Client: The target is ribosome maturation factor RimM, from bacteria: MTKPTNIHIGHCTSPHGIKGEFSFVLYNFDDSVLEDGMTLTLTPRSPESSVPQDGKEFKIKTIRIGNKAIATLEGVSDRNTVEAMIPFDIYLAREAFPETEDDEYYVNDLLGLEVYHYYTKSLLGRVMDFYENGAQIVLKIKTDKEIIEVLFLNQYIPVVDIEGGRLEIIPPIFVE

The starting binder is: QKLNLDNARLALFIQPDEFKGKRLFGIHVFVEGSIDFLPISIIIDKKTGDVSVWFPNNPGKSFTLSEKQIKKIVEVVKKQ

Modelled complex:
């Protein structure tokens, strides 16, 4: 078993209000699977965070997803505790994601799709190939400059629109 | 950490934000071709320009970064 057990789904740098709410930034906002009662693993994003360095599990008490993703966590009921916990990264166990037949069947349908930058919406290139590396699918994307490799996970590929003929990715920046 | 590849190409997936007057970059660092990543945070004070690098504890990761690689990553991030 070489596949990751926790998926990086977002982060938090802001409280919401004074009653112990968090304003989450979720990477797959429109299709978020988060519900009340789910267990998240949080890890600190800076030394200021009170979250343990090894990470810690927290259960979602409430979550509402509208214009923003606003959550409370069991055992966290005031702004001071929220302020002490931020900034942190948010992980969800792979097993908590619902299984869908679409995920299993459409990897080959990704070939040839146009690939856009998630934030700028500019066209970056096209999916030319894919391969498996352990339990992970890796897309090969032909851009103007080179072929880049991107793991097929929501944190790197927030939008998959097979019928619209496009993907949206957060592309890597390379350092040589 | 078991691998240190000074000349390896690194792929950075950068998640920018702000926190208390600082630019805060959550970064997943991959050696090209690997599915394992090393999470790091780079924090730049907006007023002073001071830079700090934070390595959350990630037991079981397959590589570490050299001082040379860290300096290169910081230079790339400063341009973001």
């Amino acid at each position: 078993m070489t596949k990751p057990t926790n998926i990086h789904i977002g982060h938090c740098t802001s409280p919401h209000g004074i009653k112990g709410e968090f304003s989450f930034v979720l990477y797959n906002f429109d299709d978020s699977v988060l519900e009340d009662g789910m267990t998240l693993t949080l890890t600190p994003r800076s030394p200021e965070s009170s979250v343990p360095q090894d990470g810690k599990e927290f259960k979602i008490k409430t979550i509402r997803i509208g214009n923003k993703a606003i959550a409370t966590l069991e055992g966290v009921s005031d702004r001071n505790t929220v302020e002490a916990m931020i900034p942190f990264d948010i992980y969800l166990a792979r097993e908590a994601f619902p299984e869908t037949e679409d995920d299993e069947y459409y990897v080959n349908d990704l070939l040839g799709l146009e690939v856009y930058h998630y934030y700028t919406k500019s066209l970056l290139g096209r999916v030319m190939d894919f391969y498996e590396n352990g339990a992970q699918i890796v897309l090969k994307i032909k851009t103007d400059k080179e072929i880049i490799e991107v793991l097929f996970l929501n944190q790197y590929i927030p939008v998959v629109d097979i019928e619209g003929g496009r993907l949206e990715i957060i592309p890597p920046i390379f350092v040589e | 950490q078991k691998l240190n590849l000074d000349n390896a190409r690194l792929a950075l997936f950068i998640q920018p934000d702000e926190f208390k007057g600082k630019r805060l970059f959550g970064i997943h660092v991959f050696v090209e071709g690997s599915i394992d990543f090393l999470p790091i945070s780079i924090i730049i004070d907006k007023k002073t320009g001071d830079v700090s690098v934070w390595f959350p504890n990630n037991p079981g990761k397959s590589f570490t970064l050299s001082e040379k690689q860290i300096k290169k990553i910081v230079e790339v991030v400063k341009k973001q």

Consultant: All structures and outcomes here are computed rather than measured, so any effect on binding may be mistaken.

Client: True or false: Phe19Tyr+Gly26Thr weakens the starting binder.

Consultant: False, it is predicted to bind more strongly and becomes the reference. On the binder's first strand, Phe19 lay against target Ile86 and Pro87. Tyr19 keeps Pro87 and hydrogen-bonds to target Ser46 and Glu48, while Thr26, on the second strand, makes only glancing contact. A hydroxyl plausibly suits this partly polar patch, though neither substitution is tested alone.

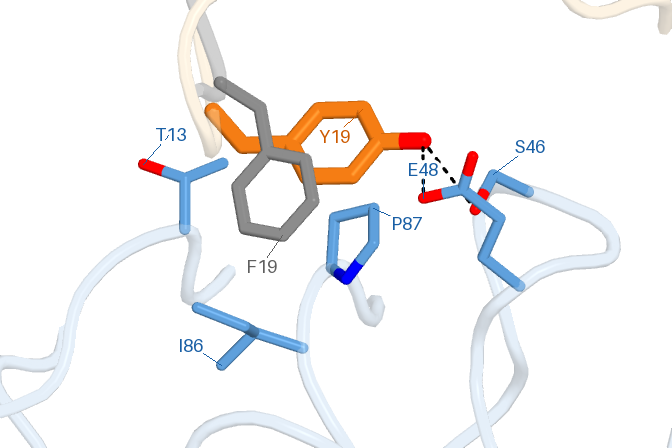
Phe19Tyr, with the old side chain gray, the new one orange, and target residues including Ser46, Glu48 and Pro87 blue. Here and below, any dashes link polar atoms that lie close in one sampled model; only those that persist from model to model count as bonds in the text.

Client: Which way does affinity move with Arg9His+Phe30Ile+Lys72Leu?

Consultant: Sharply downward in the prediction, with no reliable bound arrangement. In the reference, binder Arg9 forms a salt bridge with target Glu146, Phe30 rests on target Glu149, and the helix residue Lys72 hydrogen-bonds to the backbone of target Glu176. Removing positive charges beside acidic residues may be costly, but the blame cannot be divided.

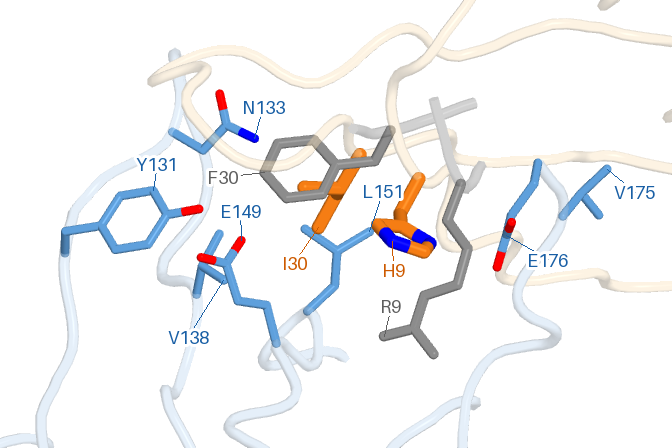
Arg9His and Phe30Ile, with target residues including Glu149, Leu151 and Glu176.

Client: Is Ile35Leu+Asn58Gln beneficial for engaging the target?

Consultant: No, it is predicted to be detrimental. Both are binder loop positions: 35 keeps its backbone hydrogen bond to target Asn133, and 58 has no lasting contact either way. Elsewhere, binder Asp17 and Ser41 lose their bonds to target Arg45, but the local contacts do not explain why.

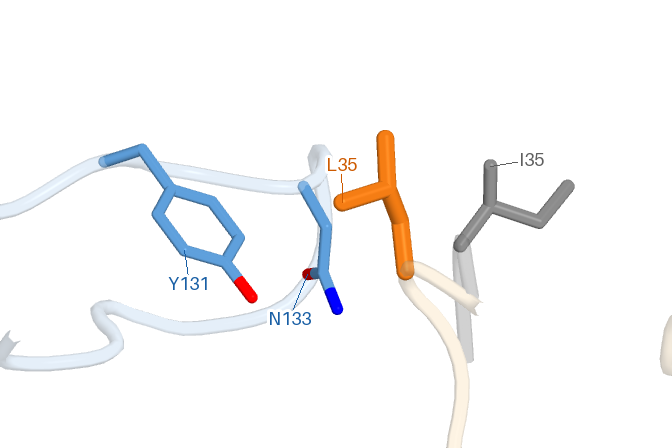
Ile35Leu near target Tyr131 and Asn133, with the old binder laid onto the new pose.

Client: Is Phe13Lys+Lys22His+Phe55Trp a gain-of-affinity combination?

Consultant: No, predicted affinity drops steeply, and the binder finds no convincing placement. Its Phe13 sat against target Val150, Leu151, Tyr156 and Pro172, a hydrophobic patch likely to disfavor a charged lysine. The variant also replaces Lys22, which paired with target Glu48, and enlarges the peripheral Phe55, so position 13 is only a suspect.

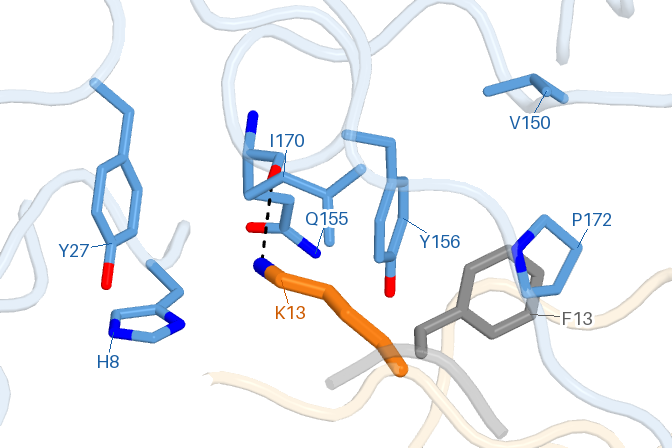
Phe13Lys, with target residues including Val150, Tyr156 and Pro172.

Client: Is Ile27Val+Ile35Lys+Asn57Asp worth pursuing?

Consultant: Not for binding, which is predicted to stay about the same, so the reference stands. Val27 loses a faint touch on target Tyr156, and Lys35 keeps the backbone bond to target Asn133, which needs no particular side chain. In another binder loop, Asp57 touches target Asp54 without the hydrogen bond Asn57 made.

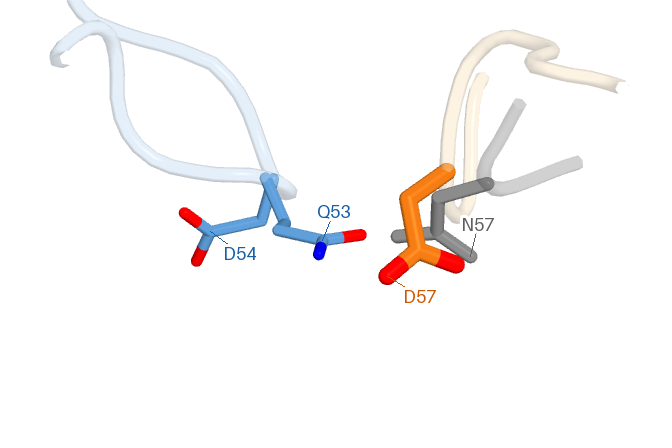
Asn57Asp beside target Gln53 and Asp54.

Client: Does His28Phe+Ile35His lose or gain affinity relative to the reference?

Consultant: Neither, by the prediction. On the binder's second strand, His28 touched target Leu151 and hydrogen-bonded to target Tyr156. Phe28 cannot make that bond and lies against target His8 and Leu151, while His35 merely grazes target Tyr131 and Asn133. New nonpolar contact may offset the lost polar ones.

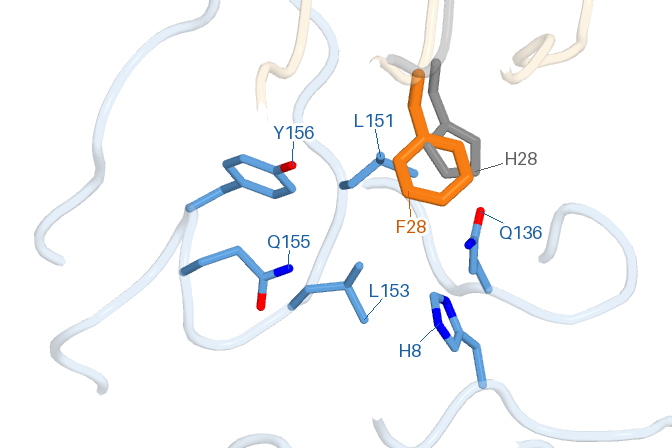
His28Phe, with target residues including His8, Leu151 and Tyr156.

Client: True or false: Phe13Tyr+Gly33Phe+Ile35Tyr makes a weaker binder.

Consultant: True, the modelled binding is weaker. Tyr13 stays on the hydrophobic patch and bonds to the backbone of target Glu149, but loses Phe13's backbone bond to target Tyr156. Binder His28 also loses Tyr156. Phe33 finds no steady partner, and Tyr35 trades target Asn133 for Tyr131. The added bulk may disturb the fit around Tyr156.

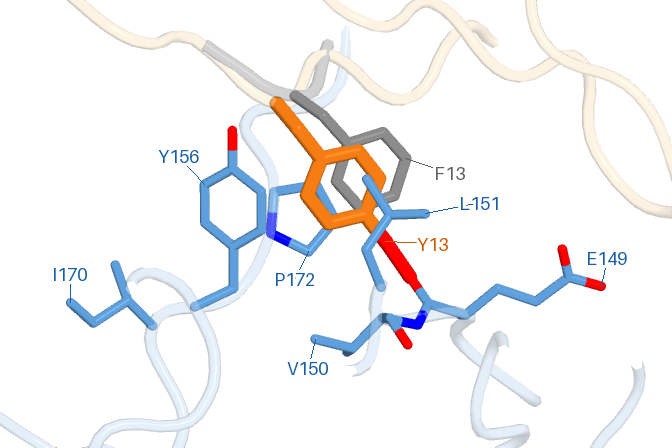
Phe13Tyr, with target residues including Glu149, Val150, Tyr156 and Pro172.

Client: Where does affinity go with Leu24Val+Phe30Tyr+Glu32Asp?

Consultant: Downward, as computed. Binder Leu24 reached from the second strand to target Arg45 and Pro87; the shorter valine reaches neither, and nearby Tyr19 loses its hydrogen bonds. Tyr30 moves from target Glu149 to Leu151, and Asp32 avoids Glu32's close approach to the like-charged Glu149. Any electrostatic relief seems to be outweighed.

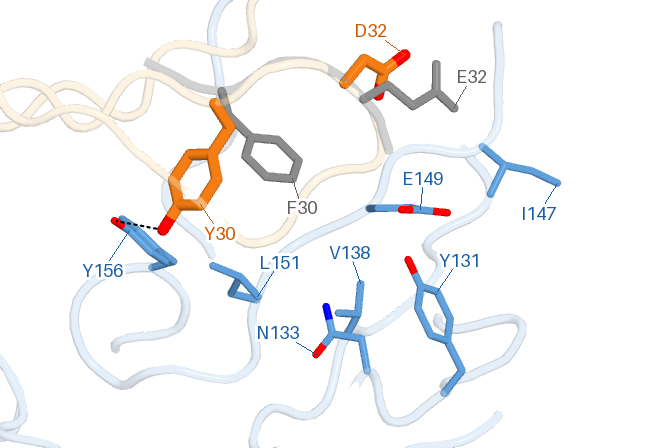
Phe30Tyr and Glu32Asp, with target residues including Glu149, Leu151 and Tyr156.

Client: Can Lys22Thr be regarded as beneficial?

Consultant: No, it is predicted to be inconsequential. The short, neutral threonine gives up the second strand's salt bridge to target Glu48, and binder Tyr19 swaps its bonds to target Ser46 and Glu48 for one to the backbone of Ile86. Since this substitution stands alone, the salt bridge looks dispensable here.

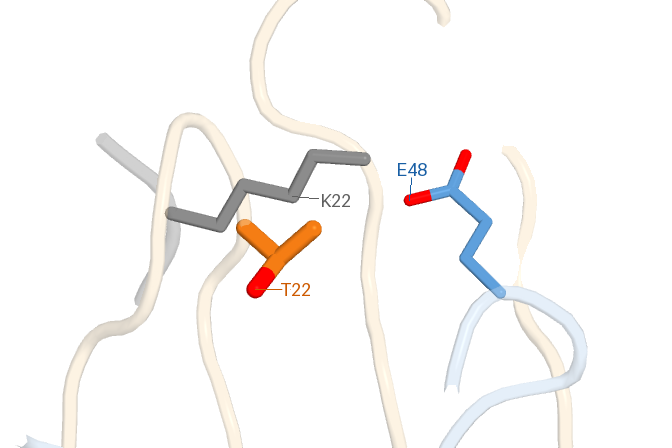
Lys22Thr beside target Glu48.

Client: Does Leu12Met+Gln15Met+Lys72Arg bring a gain of affinity?

Consultant: No, it lowers predicted affinity, and the binder shifts on the target. Met12 keeps the backbone pairing with target Ile173, and Arg72 preserves the lysine's contacts with target Val175 and Glu176. Met15, however, cannot replace the first-strand glutamine's hydrogen bonds to target Tyr27 and Arg45. That loss is a plausible cause, though not an isolated one.

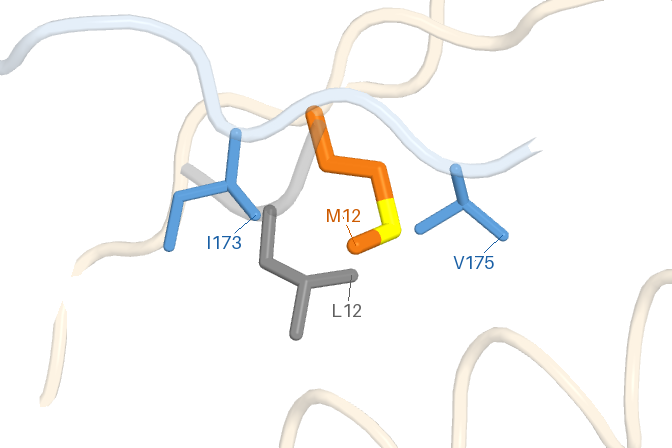
Leu12Met with target Ile173 and Val175.

Client: Is Arg9Leu+Leu12Gln worth pursuing for binding?

Consultant: No, it is expected to bind far worse, and no trustworthy complex emerges. Leucine cannot form Arg9's salt bridge to target Glu146, and glutamine puts a polar group where Leu12 lay against target Val175. Either could unsettle the binder's first strand where it pairs with the target.

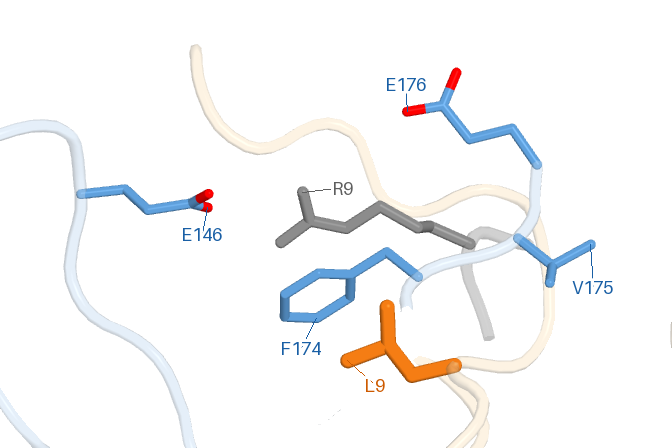
Arg9Leu laid onto the earlier design's pose, with target Glu146, Phe174, Val175 and Glu176.

Client: Does His28Asp gain or lose affinity?

Consultant: It gains a great deal in the prediction and becomes the reference. Asp28 keeps the hydrogen bond and contact with target Tyr156 while letting go of Leu151. Binder Phe13 now reaches target Pro171, and Gln15 gains target Ile170 and the backbone of Gln155, although some other contacts go. A compact carboxylate may accept the tyrosine's hydrogen bond better and let the neighboring strand settle. The gain belongs to this substitution, but the contacts only partly explain its size.

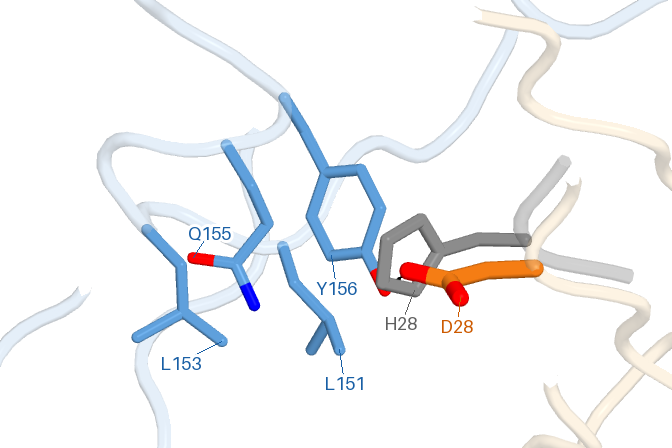
His28Asp, with target residues including Leu151, Gln155 and Tyr156.

Client: True or false: Leu12Tyr+Phe13Leu+Asn57Arg weakens binding.

Consultant: True, predicted binding is much weaker, with no dependable binding mode. Binder position 12 grows bulkier beside target Val175, position 13 loses the ring that covered target Val150, Tyr156, Pro171 and Pro172, and Asn57, which bonded to target Asp54, is replaced. I suspect the reshaped first strand, though the effects cannot be separated.

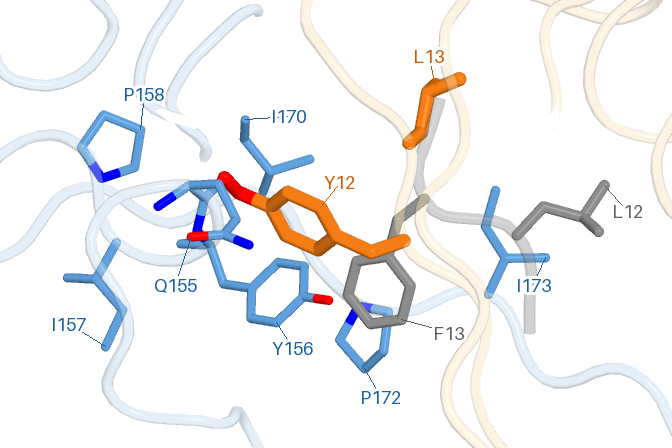
Phe13Leu and Leu12Tyr, with target residues including Tyr156, Pro172 and Ile173.

Client: In which direction does Tyr19Thr+Phe37Tyr+Asn57Asp move affinity?

Consultant: Upward in the prediction, making this the reference. Thr19 gives up target Ser46 but keeps Pro87 and hydrogen-bonds to the backbone of target Thr13, while binder Lys20 gains a bond to the backbone of target Ile86. Tyr37 only brushes target Tyr156, as Phe37 did, and Asp57 trades target Asp54 for Gln53. Asn57Asp also appeared in a neutral trial, so Thr19 is the likelier contributor, without proof.

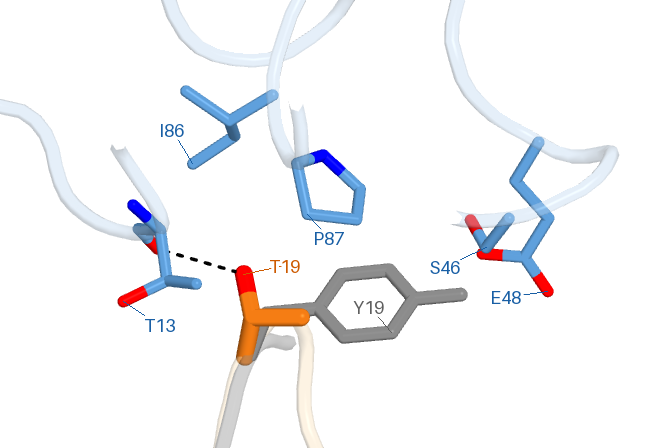
Tyr19Thr, with target residues including Thr13, Ser46 and Pro87.

Client: Does Ala11Glu+Thr19Val+Ile43Val benefit engagement of the target?

Consultant: No, the computed effect is detrimental. Val19 still touches target Thr13 and Pro87, but the hydrogen bond disappears along with the hydroxyl. Val43, on the third strand, no longer reaches target Ser46. Glu11 keeps alanine's contact with target Phe174, while nearby Arg9 loses its salt bridge. The result fits a preference for a hydroxyl at 19, though each loss could contribute.

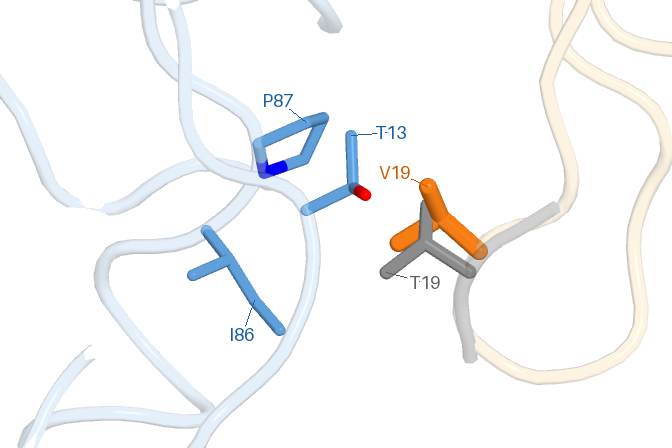
Thr19Val with target Thr13, Ile86 and Pro87.

Client: Is Leu10Ile+Thr26Trp a gain-of-affinity pair?

Consultant: No, it reduces predicted affinity. Ile10 keeps the backbone bond to target Val175 and adds contact with it, and Trp26 lies against target Arg45 as Thr26 did. The binder's helix residue Val76 loses target Ile173, but other contacts appear, so the decline has no clear explanation.

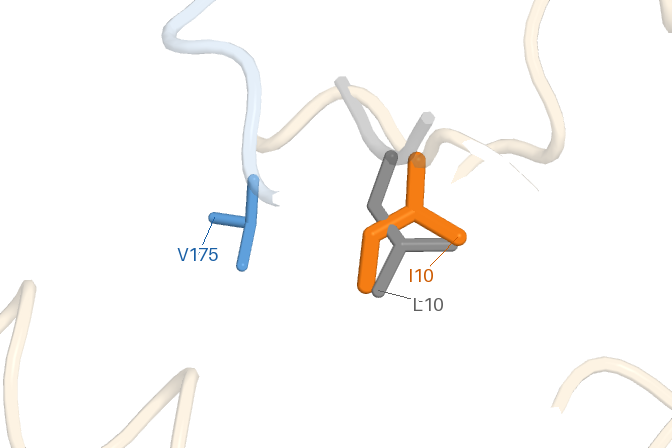
Leu10Ile beside target Val175.

Client: Which design is best overall?

Consultant: The one carrying Phe19Thr+Gly26Thr+His28Asp+Phe37Tyr+Asn57Asp relative to the start. It is predicted to bind far better, with a confidently modelled interface: QKLNLDNARLALFIQPDETKGKRLFTIDVFVEGSIDYLPISIIIDKKTGDVSVWFPDNPGKSFTLSEKQIKKIVEVVKKQ

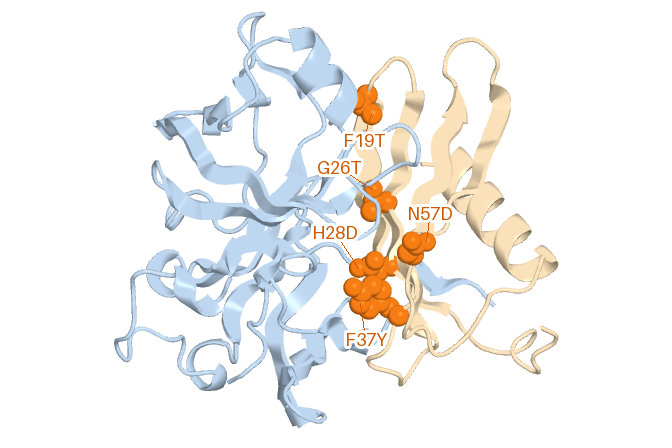
The final complex, with the target pale blue, the binder pale orange, and side chains that differ from the start as orange spheres.

Client: What does this target want from a binder?

Consultant: The predictions favor a first strand whose Leu10 and Leu12 pair through the backbone with target Val175 and Ile173, followed by Phe13 on the hydrophobic patch around target Tyr156 and Pro172. They favor keeping Arg9 by target Glu146, a positive residue at 72 by target Glu176, polar Gln15 by target Tyr27 and Arg45, and leucine's reach at 24. The clearest preference is aspartate at 28, facing target Tyr156, and a small hydroxyl-bearing side chain at 19 also looks useful. Binder positions 22, 35 and 57 tolerate some change.

The predictions argue against removing the charge at 9, putting polar or bulky residues at 12, or giving up the ring at 13, although those warnings all come from combined substitutions. Adding aromatic bulk at 26 or 33 shows no predicted benefit either.